Tuning a minibinder against an Acinetobacter protein

The target is a carboxypeptidase regulatory-like domain-containing protein from Acinetobacter, possibly just one domain of it. The site lies along its C-terminal strands and nearby loops. All structures and outcomes here are a model's predictions, untested by experiment.

Target sequence: MDKNIFLIPFFIFLTGCFPVYKTQKPQLTVNVVNERGVAIPKVKVVLVTSVRPAKIDDQYDEKYSNQIGVVNFEKQAQWKVESLMIHGVQFYDWHLCAAKEGYITQDFIVVTKNEQIKIILKQGNTPSRQYAYQC

Starting binder, 88 residues: EVNIKKVKAKGDRVTVTFTDGSRYTLTLERDGDKPQPVALKDKDGREITANARLDPDDPDRFDSVLVAAKDPATGMVEHTYAEVEDDN

Here is the predicted structure of the unmutated complex.
């Protein structure tokens, strides 16, 4: 029986705080193409970051695809100390929204912290239905 | 490299055709008025997901679908949109 193993969890419990590694924004490489695989420049791509359970407004990072249809988002992550007694552990959720006039807008959930993404935009009019996020 | 070539959706079925000629069909699902994500994984590890939306004027009908396909070799995820044709 190793007594030191029991004491280590006990001391952590007494402080009420834990070091956690938090990815706040993902690293994404986004390629925007049409249905023929041809790059589309000047597509508005918005990364929306939501934090739960805290009631903090969503963060919007807006970028435009370059001449080869690429948008890059840089990872933001850091070590944080979080208190179990105040606000709990926070989770980050990510959505991408891609839009350009003459193309149907797409939005979708991003589930990984480091991802290569290709978005195939279809020509057409975006339905008038309201999206959850500004794009 | 294997990419999405075509997505065709009708009624509750979505057919995804890839550039290597492979073809997969997913059946869209719902829990009441809430569409449910559906997925399949082929024998080579390719992951295909479909997230549908209901017609706001006729919530018994799917009107559109977002399809994602993940390449197991590269990790690239392709996203595309398709309208769901009425099954009349």
């Amino acid at each position: 029986m190793d007594k030191n193993i029991f004491l280590i969890p006990f001391f952590i419990f007494l402080t009420g705080c834990f070091p956690v590694y938090k990815t706040q924004k993902p690293q994404l490489t986004v390629n925007v193409v049409n249905e023929r695989g041809v790059a589309i420049p000047k597509v508005k791509v918005v990364l929306v970051t939501s934090v739960r359970p805290a009631k903090i407004d969503d963060q919007y990072d807006e970028k435009y695809s370059n001449q080869i249809g690429v948008v890059n988002f840089e990872k933001q992550a850091q070590w944080k100390v979080e208190s179990l007694m105040i606000h709990g552990v926070q989770f980050y959720d990510w959505h991408l929204c891609a839009a350009k006039e003459g193309y149907i807008t797409q939005d979708f959930i991003v589930v990984t912290k480091n991802e290569q993404i290709k978005i195939i935009l279809k020509q057409g009019n975006t339905p008038s239905r309201q999206y959850a996020y500004q794009c | 490299e294997v990419n999405i070539k075509k997505v065709k959706a009708k009624g509750d079925r979505v057919t995804v055709t890839f550039t290597d000629g492979s073809r997969y069909t997913l059946t869209l699902e719902r829990d009441g008025d809430k569409p449910q994500p559906v997925a399949l994984k082929d024998k080579d590890g390719r992951e295909i997901t479909a997230n549908a939306r209901l017609d706001p004027d006729d919530p018994d009908r799917f009107d559109s679908v977002l399809v994602a396909a993940k390449d197991p070799a590269t990790g690239m995820v392709e996203h595309t949109y398709a309208e769901v044709e009425d099954d009349n």

Residues named below with numbers above 100 are the target's, and the rest are the binder's. The site's strands run from Gln106 to Ile109 and from Glu115 to Ile120, with Ile104, Lys122, Pro127, Arg129 and Tyr133 in loops. The binder's seventh strand, including Met76 to Tyr81, lies alongside, forming backbone hydrogen bonds with Gln116, Lys118, Ile120 and Lys122. Each trial alters the template, meaning the best design so far.

The first trial combines N51Q and E83F, and predicted affinity is much lower. Position 51, in the fifth strand, makes no lasting contact either way. Phe83, in the seventh, reaches Ile104 and Pro127, which the glutamate did not. These added nonpolar contacts do not explain the loss.

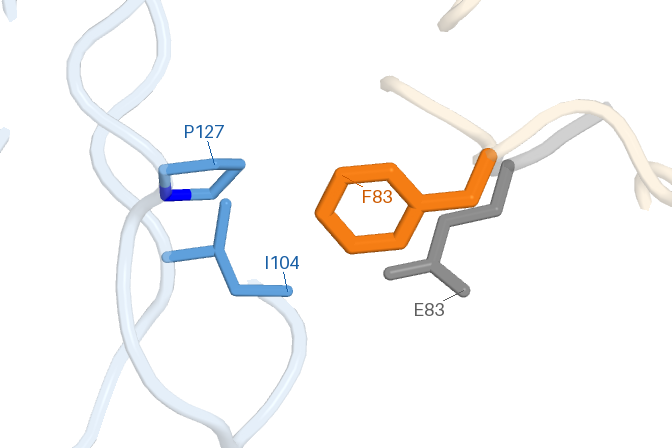
E83F near Ile104 and Pro127, with the old side chain gray, the new one orange and target residues blue. Only one of the repeated predictions is pictured each time, with dashes for its possible hydrogen bonds; the text counts only contacts that most of the models share.

I4V with M76Q gives a far poorer predicted binder, which the model cannot place reliably. Loop residue Ile4 only grazes Ile120, but Met76 rests against Gln116, Ile117 and Lys118. A polar amide may be a poor replacement for that greasy side chain.

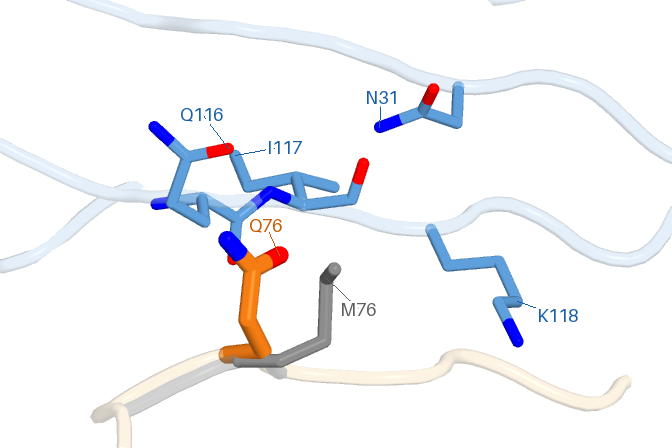
M76Q overlaid on the template's pose, near Gln116, Ile117 and Lys118.

Together, V77E and H79W are predicted to be strongly deleterious, again leaving the binding mode uncertain. Both original residues pair with the target's backbone, Val77 beside Glu115 and His79 against Phe108. Glu77 could repel Glu115, and tryptophan may be too bulky.

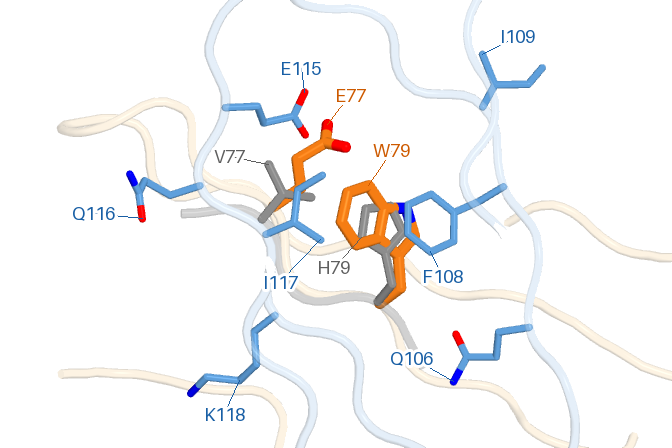
V77E and H79W overlaid on the template's pose, near Phe108 and Glu115.

V77I and H79N, at the same positions, are far inferior by the score, with no dependable placement. Isoleucine adds bulk near Glu115, while asparagine removes the ring against Phe108 and is less suited to strands. Either could upset the pairing.

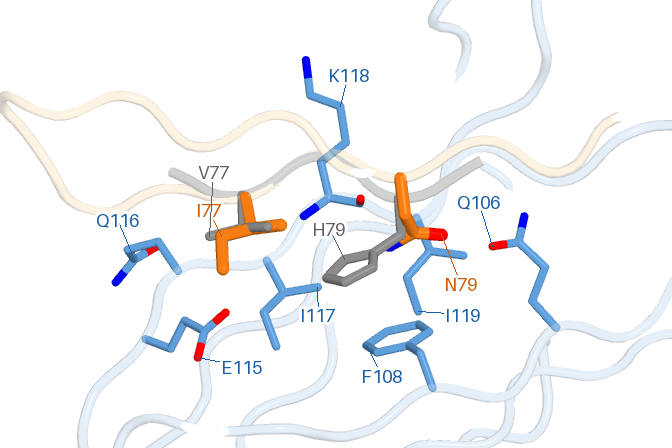
V77I and H79N overlaid on the template's pose, near Phe108, Glu115 and Lys118.

N51Q returns alongside M76I, yielding a better predicted binder that becomes the template. Gln51 still has no lasting contact, and Ile76 keeps only Gln116 among methionine's partners. Isoleucine's branched side chain may steady the strand. Since Gln51 is tolerated here, Phe83 looks the likelier cause of the first trial's loss.

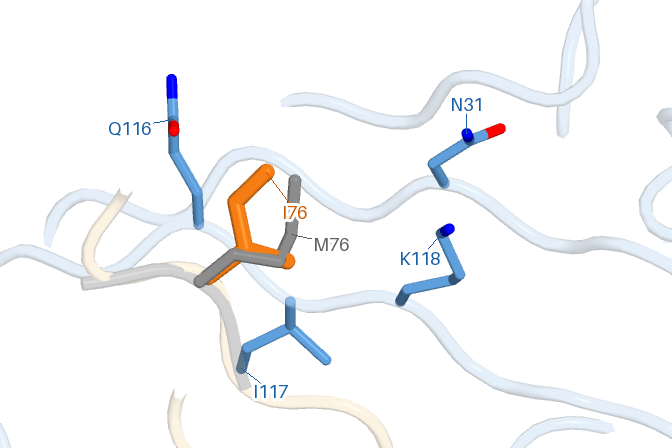
M76I beside Gln116, Ile117 and Lys118.

With L66F and E78L, predicted affinity falls sharply. Phe66, in the sixth strand, meets Gln106, where leucine only brushed Asp107. Leu78 still touches Lys118 but cannot form glutamate's salt bridge. The Arg53–Asp107 and Asp63–Arg129 bridges also vanish, so lost charge pairing may be responsible.

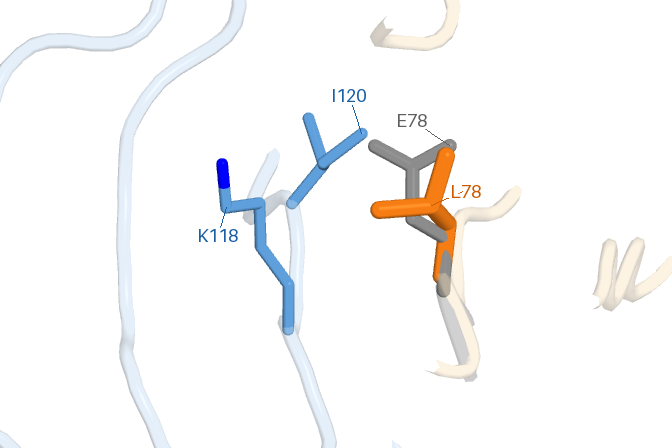
E78L beside Lys118 and Ile120.

L66V plus Y81Q is superior by the score, and both are carried forward. Val66 settles against Gln106 and Phe108. Gln81 gives up tyrosine's contact with Ile104 but retains Gln106 and the backbone bond to Lys122. Asn3 lets go of Lys118, while Asp63 bonds to Gln130, and Gln51 now touches Ile109 and hydrogen-bonds to its backbone. Smaller side chains may let the surfaces sit closer.

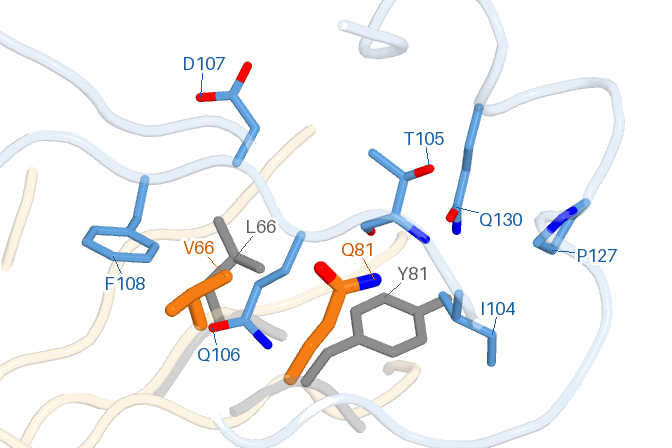
L66V and Y81Q near Ile104, Gln106 and Phe108.

The pair A68L and H79T is predicted to be beneficial and joins the template. Leu68, in the sixth strand, reaches Phe108 across a gap alanine could not span. Thr79 loses histidine's contact with Ile117, but keeps Phe108 and the backbone pairing and adds a hydrogen bond to Gln106. Lys70 also gains a salt bridge with Glu115. Better coverage of Phe108's ring is a plausible reason.

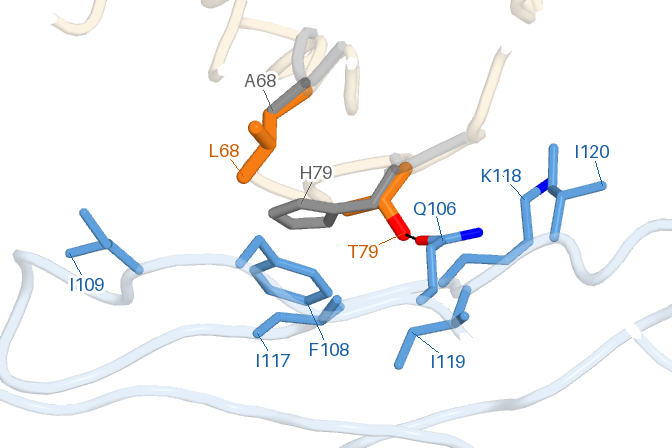
A68L and H79T around Gln106, Phe108 and Ile117.

T80D with Q81P is a far poorer predicted binder whose position is unresolved. Aspartate puts a charge where Thr80 skims Ile120. Proline lacks a backbone NH and distorts strands, which could break position 81's bond to Lys122.

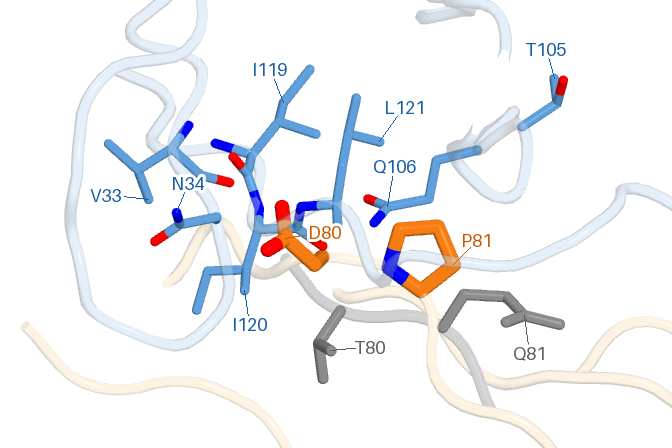
T80D and Q81P overlaid on the template's pose, near Gln106 and Ile120.

Predicted affinity is much lower with Q51I and I76L. Ile51 scarcely reaches Ile109, losing glutamine's hydrogen bond there and its contact with Phe108. Leu76 still meets Gln116, but the Lys70–Glu115 bridge disappears. The missing polar links may account for the drop.

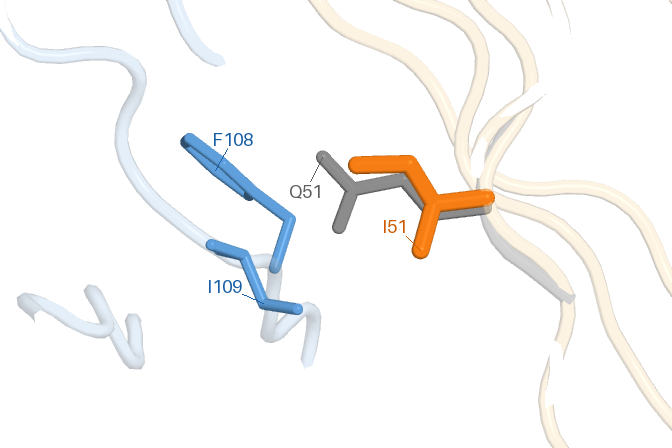
Q51I beside Phe108 and Ile109.

P56Y and T80L are predicted to be neutral, so the template stays. Leu80 makes fuller contact with Ile120 and Lys122, whereas Tyr56 loosens proline's loop contact with Arg129, and Gln51 slips off Phe108. Gains and losses may cancel.

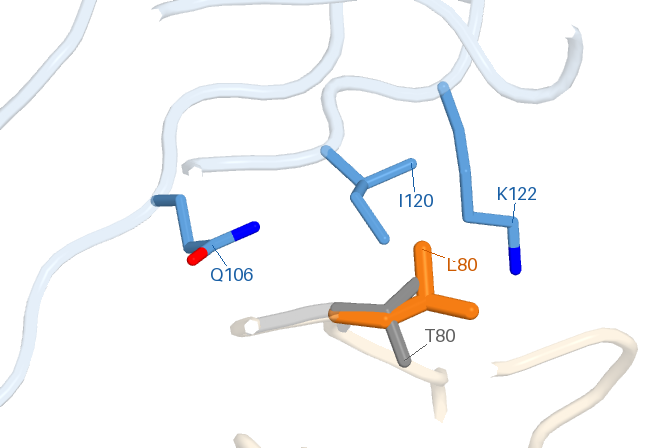
T80L near Gln106, Ile120 and Lys122.

V66L with L68I proves far inferior by the score. Leu66 keeps valine's partners, but Ile68 no longer reaches Phe108, and Gln51 loses both Phe108 and Ile109. This patch seems to need a particular shape as well as hydrophobicity.

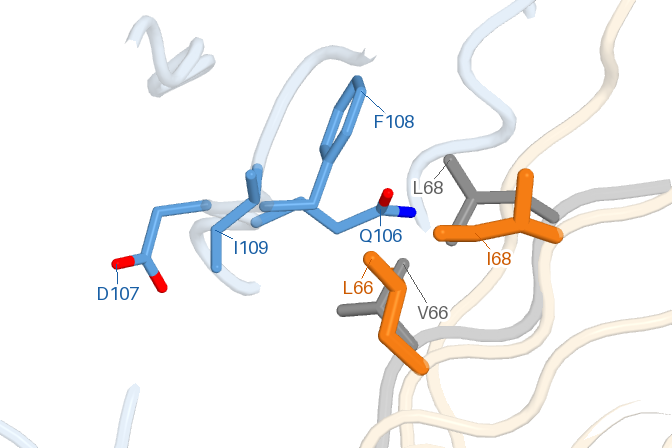
V66L and L68I near Gln106, Phe108 and Ile109.

N3Q and Q81Y leave predicted affinity about the same. Loop position 3 still only grazes Lys118. Tyr81 regains Ile104, bonds to Gln130 and preserves the backbone link to Lys122. This hints that Val66 mattered more than Gln81 in their earlier joint gain.

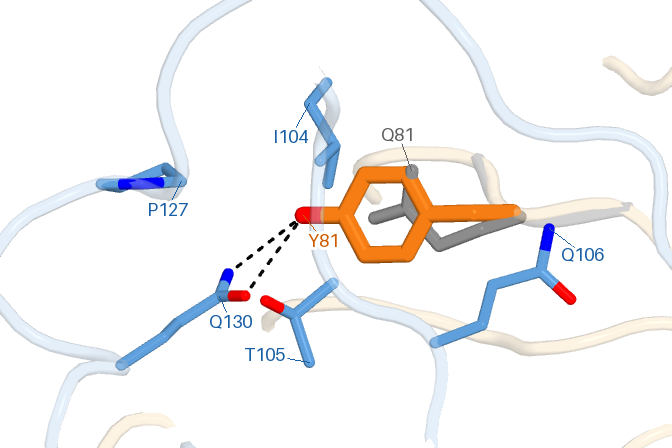
Q81Y near Ile104, Gln106 and Gln130.

Reverting two positions with Q51N and V66L makes a poorer predicted binder. Leu66 again touches Gln106 and Phe108, but Asn51 loses Phe108 and Ile109. One methylene shorter than glutamine, it probably cannot reach the target's backbone.

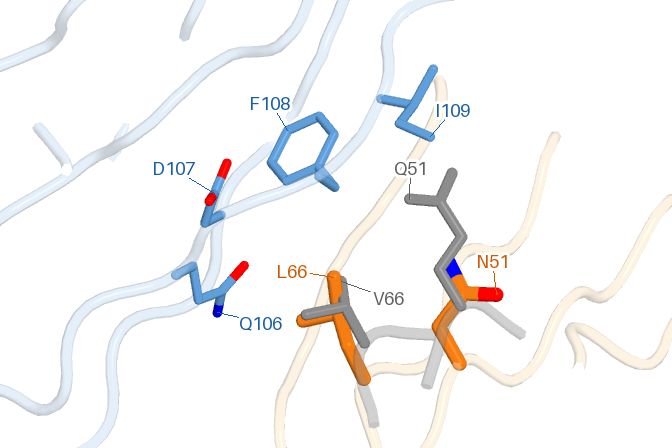
Q51N and V66L near Gln106, Phe108 and Ile109.

R53N with E83R scores level with the template. Asn53, in the fifth strand, abandons the salt bridge to Asp107, and Arg83 brings positive charge near Arg129, where glutamate merely brushed Pro127. Both look unfavorable, so the contacts do not explain the tie.

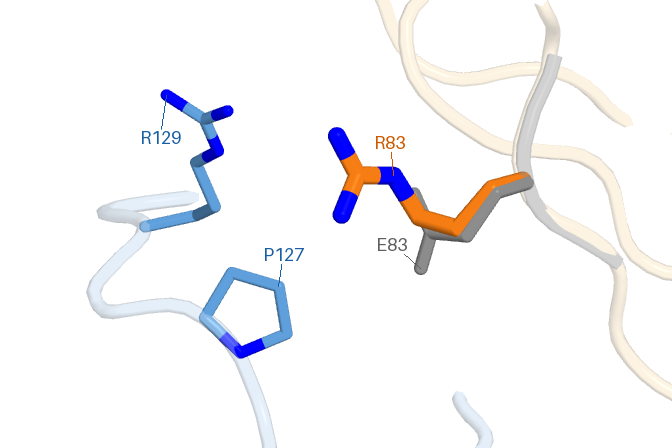
E83R near Pro127 and Arg129.

E1D plus R53T is likewise predicted to be neutral. Thr53 loses Asp107, and the bridges from Lys70 and Glu78 go too. At the N-terminus, Asp1 gains a backbone bond to Lys118 and Val2 meets Ile120, perhaps compensating. Arg53's bridge again looks dispensable.

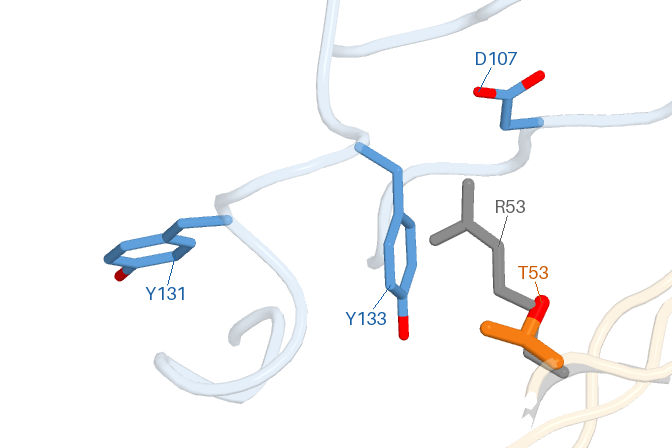
R53T near Asp107, Tyr131 and Tyr133.

D57G and Q81R produce no clear change in predicted affinity. Gly57 gives up a faint loop contact with Arg129. Arg81 trades Gln106 for Ile104 and a hydrogen bond to Thr105's backbone, while its own backbone still holds Lys122, which may be what counts.

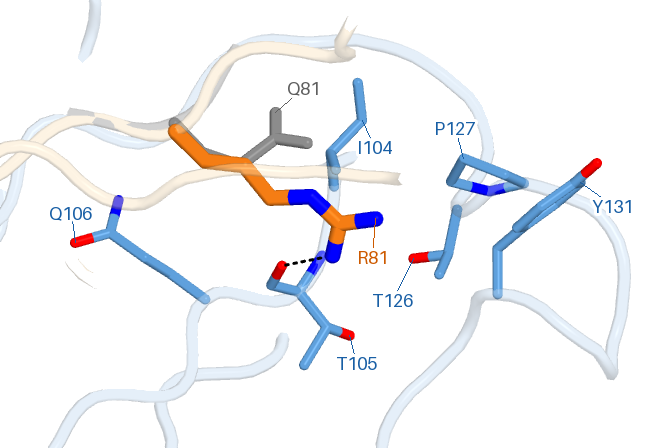
Q81R near Ile104, Thr105 and Gln106.

P56S with E83P is neither superior nor inferior by the score. Ser56 replaces proline's contact with Arg129 by a hydrogen bond to that residue's backbone, and Pro83 drops a marginal contact with Pro127. Proline is probably tolerated here because it lies beyond the paired stretch.

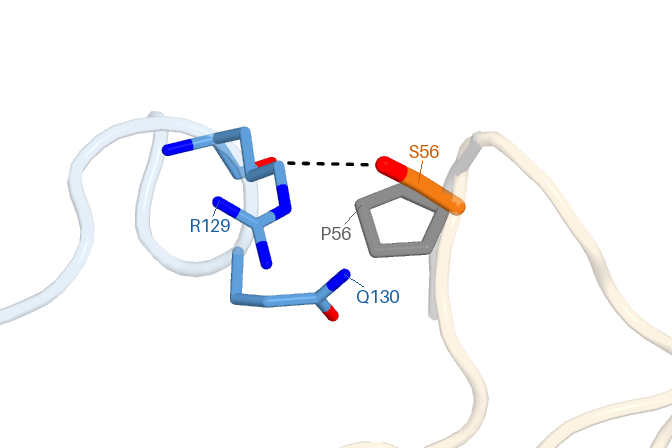
P56S near Arg129 and Gln130.

Q51I combined with T80S is predicted to be deleterious. Ser80 skims the same residues as threonine, while Ile51 only brushes Ile109 and Val111 and cannot make glutamine's hydrogen bond. The drop is smaller than with Q51I and I76L, suggesting that Leu76 carried its own cost.

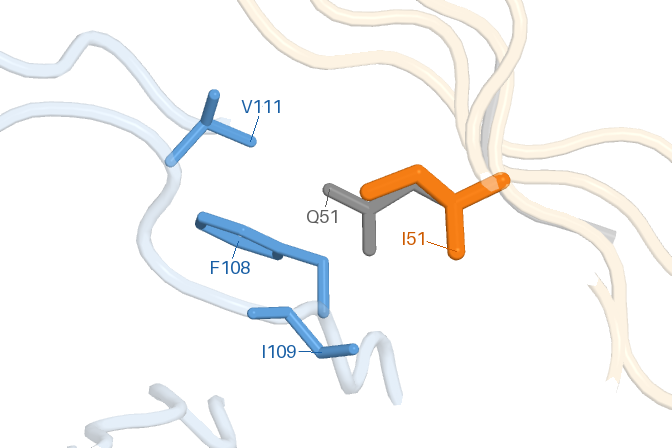
Q51I near Phe108, Ile109 and Val111.

The best design is therefore the template from the eighth trial, carrying N51Q, L66V, A68L, M76I, H79T and Y81Q. It is a far better predicted binder than the start, with a confidently modelled interface.

Final sequence: EVNIKKVKAKGDRVTVTFTDGSRYTLTLERDGDKPQPVALKDKDGREITAQARLDPDDPDRFDSVVVLAKDPATGIVETTQAEVEDDN

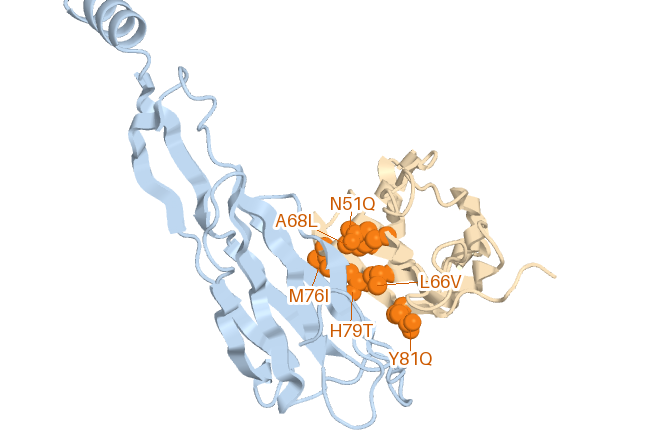
The final complex, with the target pale blue, the binder pale orange and the changed side chains as orange spheres.

The predictions favor a binder that pairs a strand with the target's backbone from Gln116 to Lys122, through positions 77, 79 and 81. Branched Ile76, Val77 and Thr79 suit that strand, with threonine also bonding to Gln106, and Glu78 complements Lys118. Beside it, they favor surrounding Phe108 with compact Val66, longer Leu68 and Gln51, whose amide reaches Ile109's backbone. Position 81 accepts glutamine, tyrosine or arginine, and positions 53, 56 and 57 appear forgiving.

Because substitutions came in pairs, individual blame is uncertain. Still, the predictions argue against proline or new acidic residues within the paired stretch, bulky aromatics at 66, 79 or 83, and swaps at 51 or 68 that break contact with Phe108 and Ile109.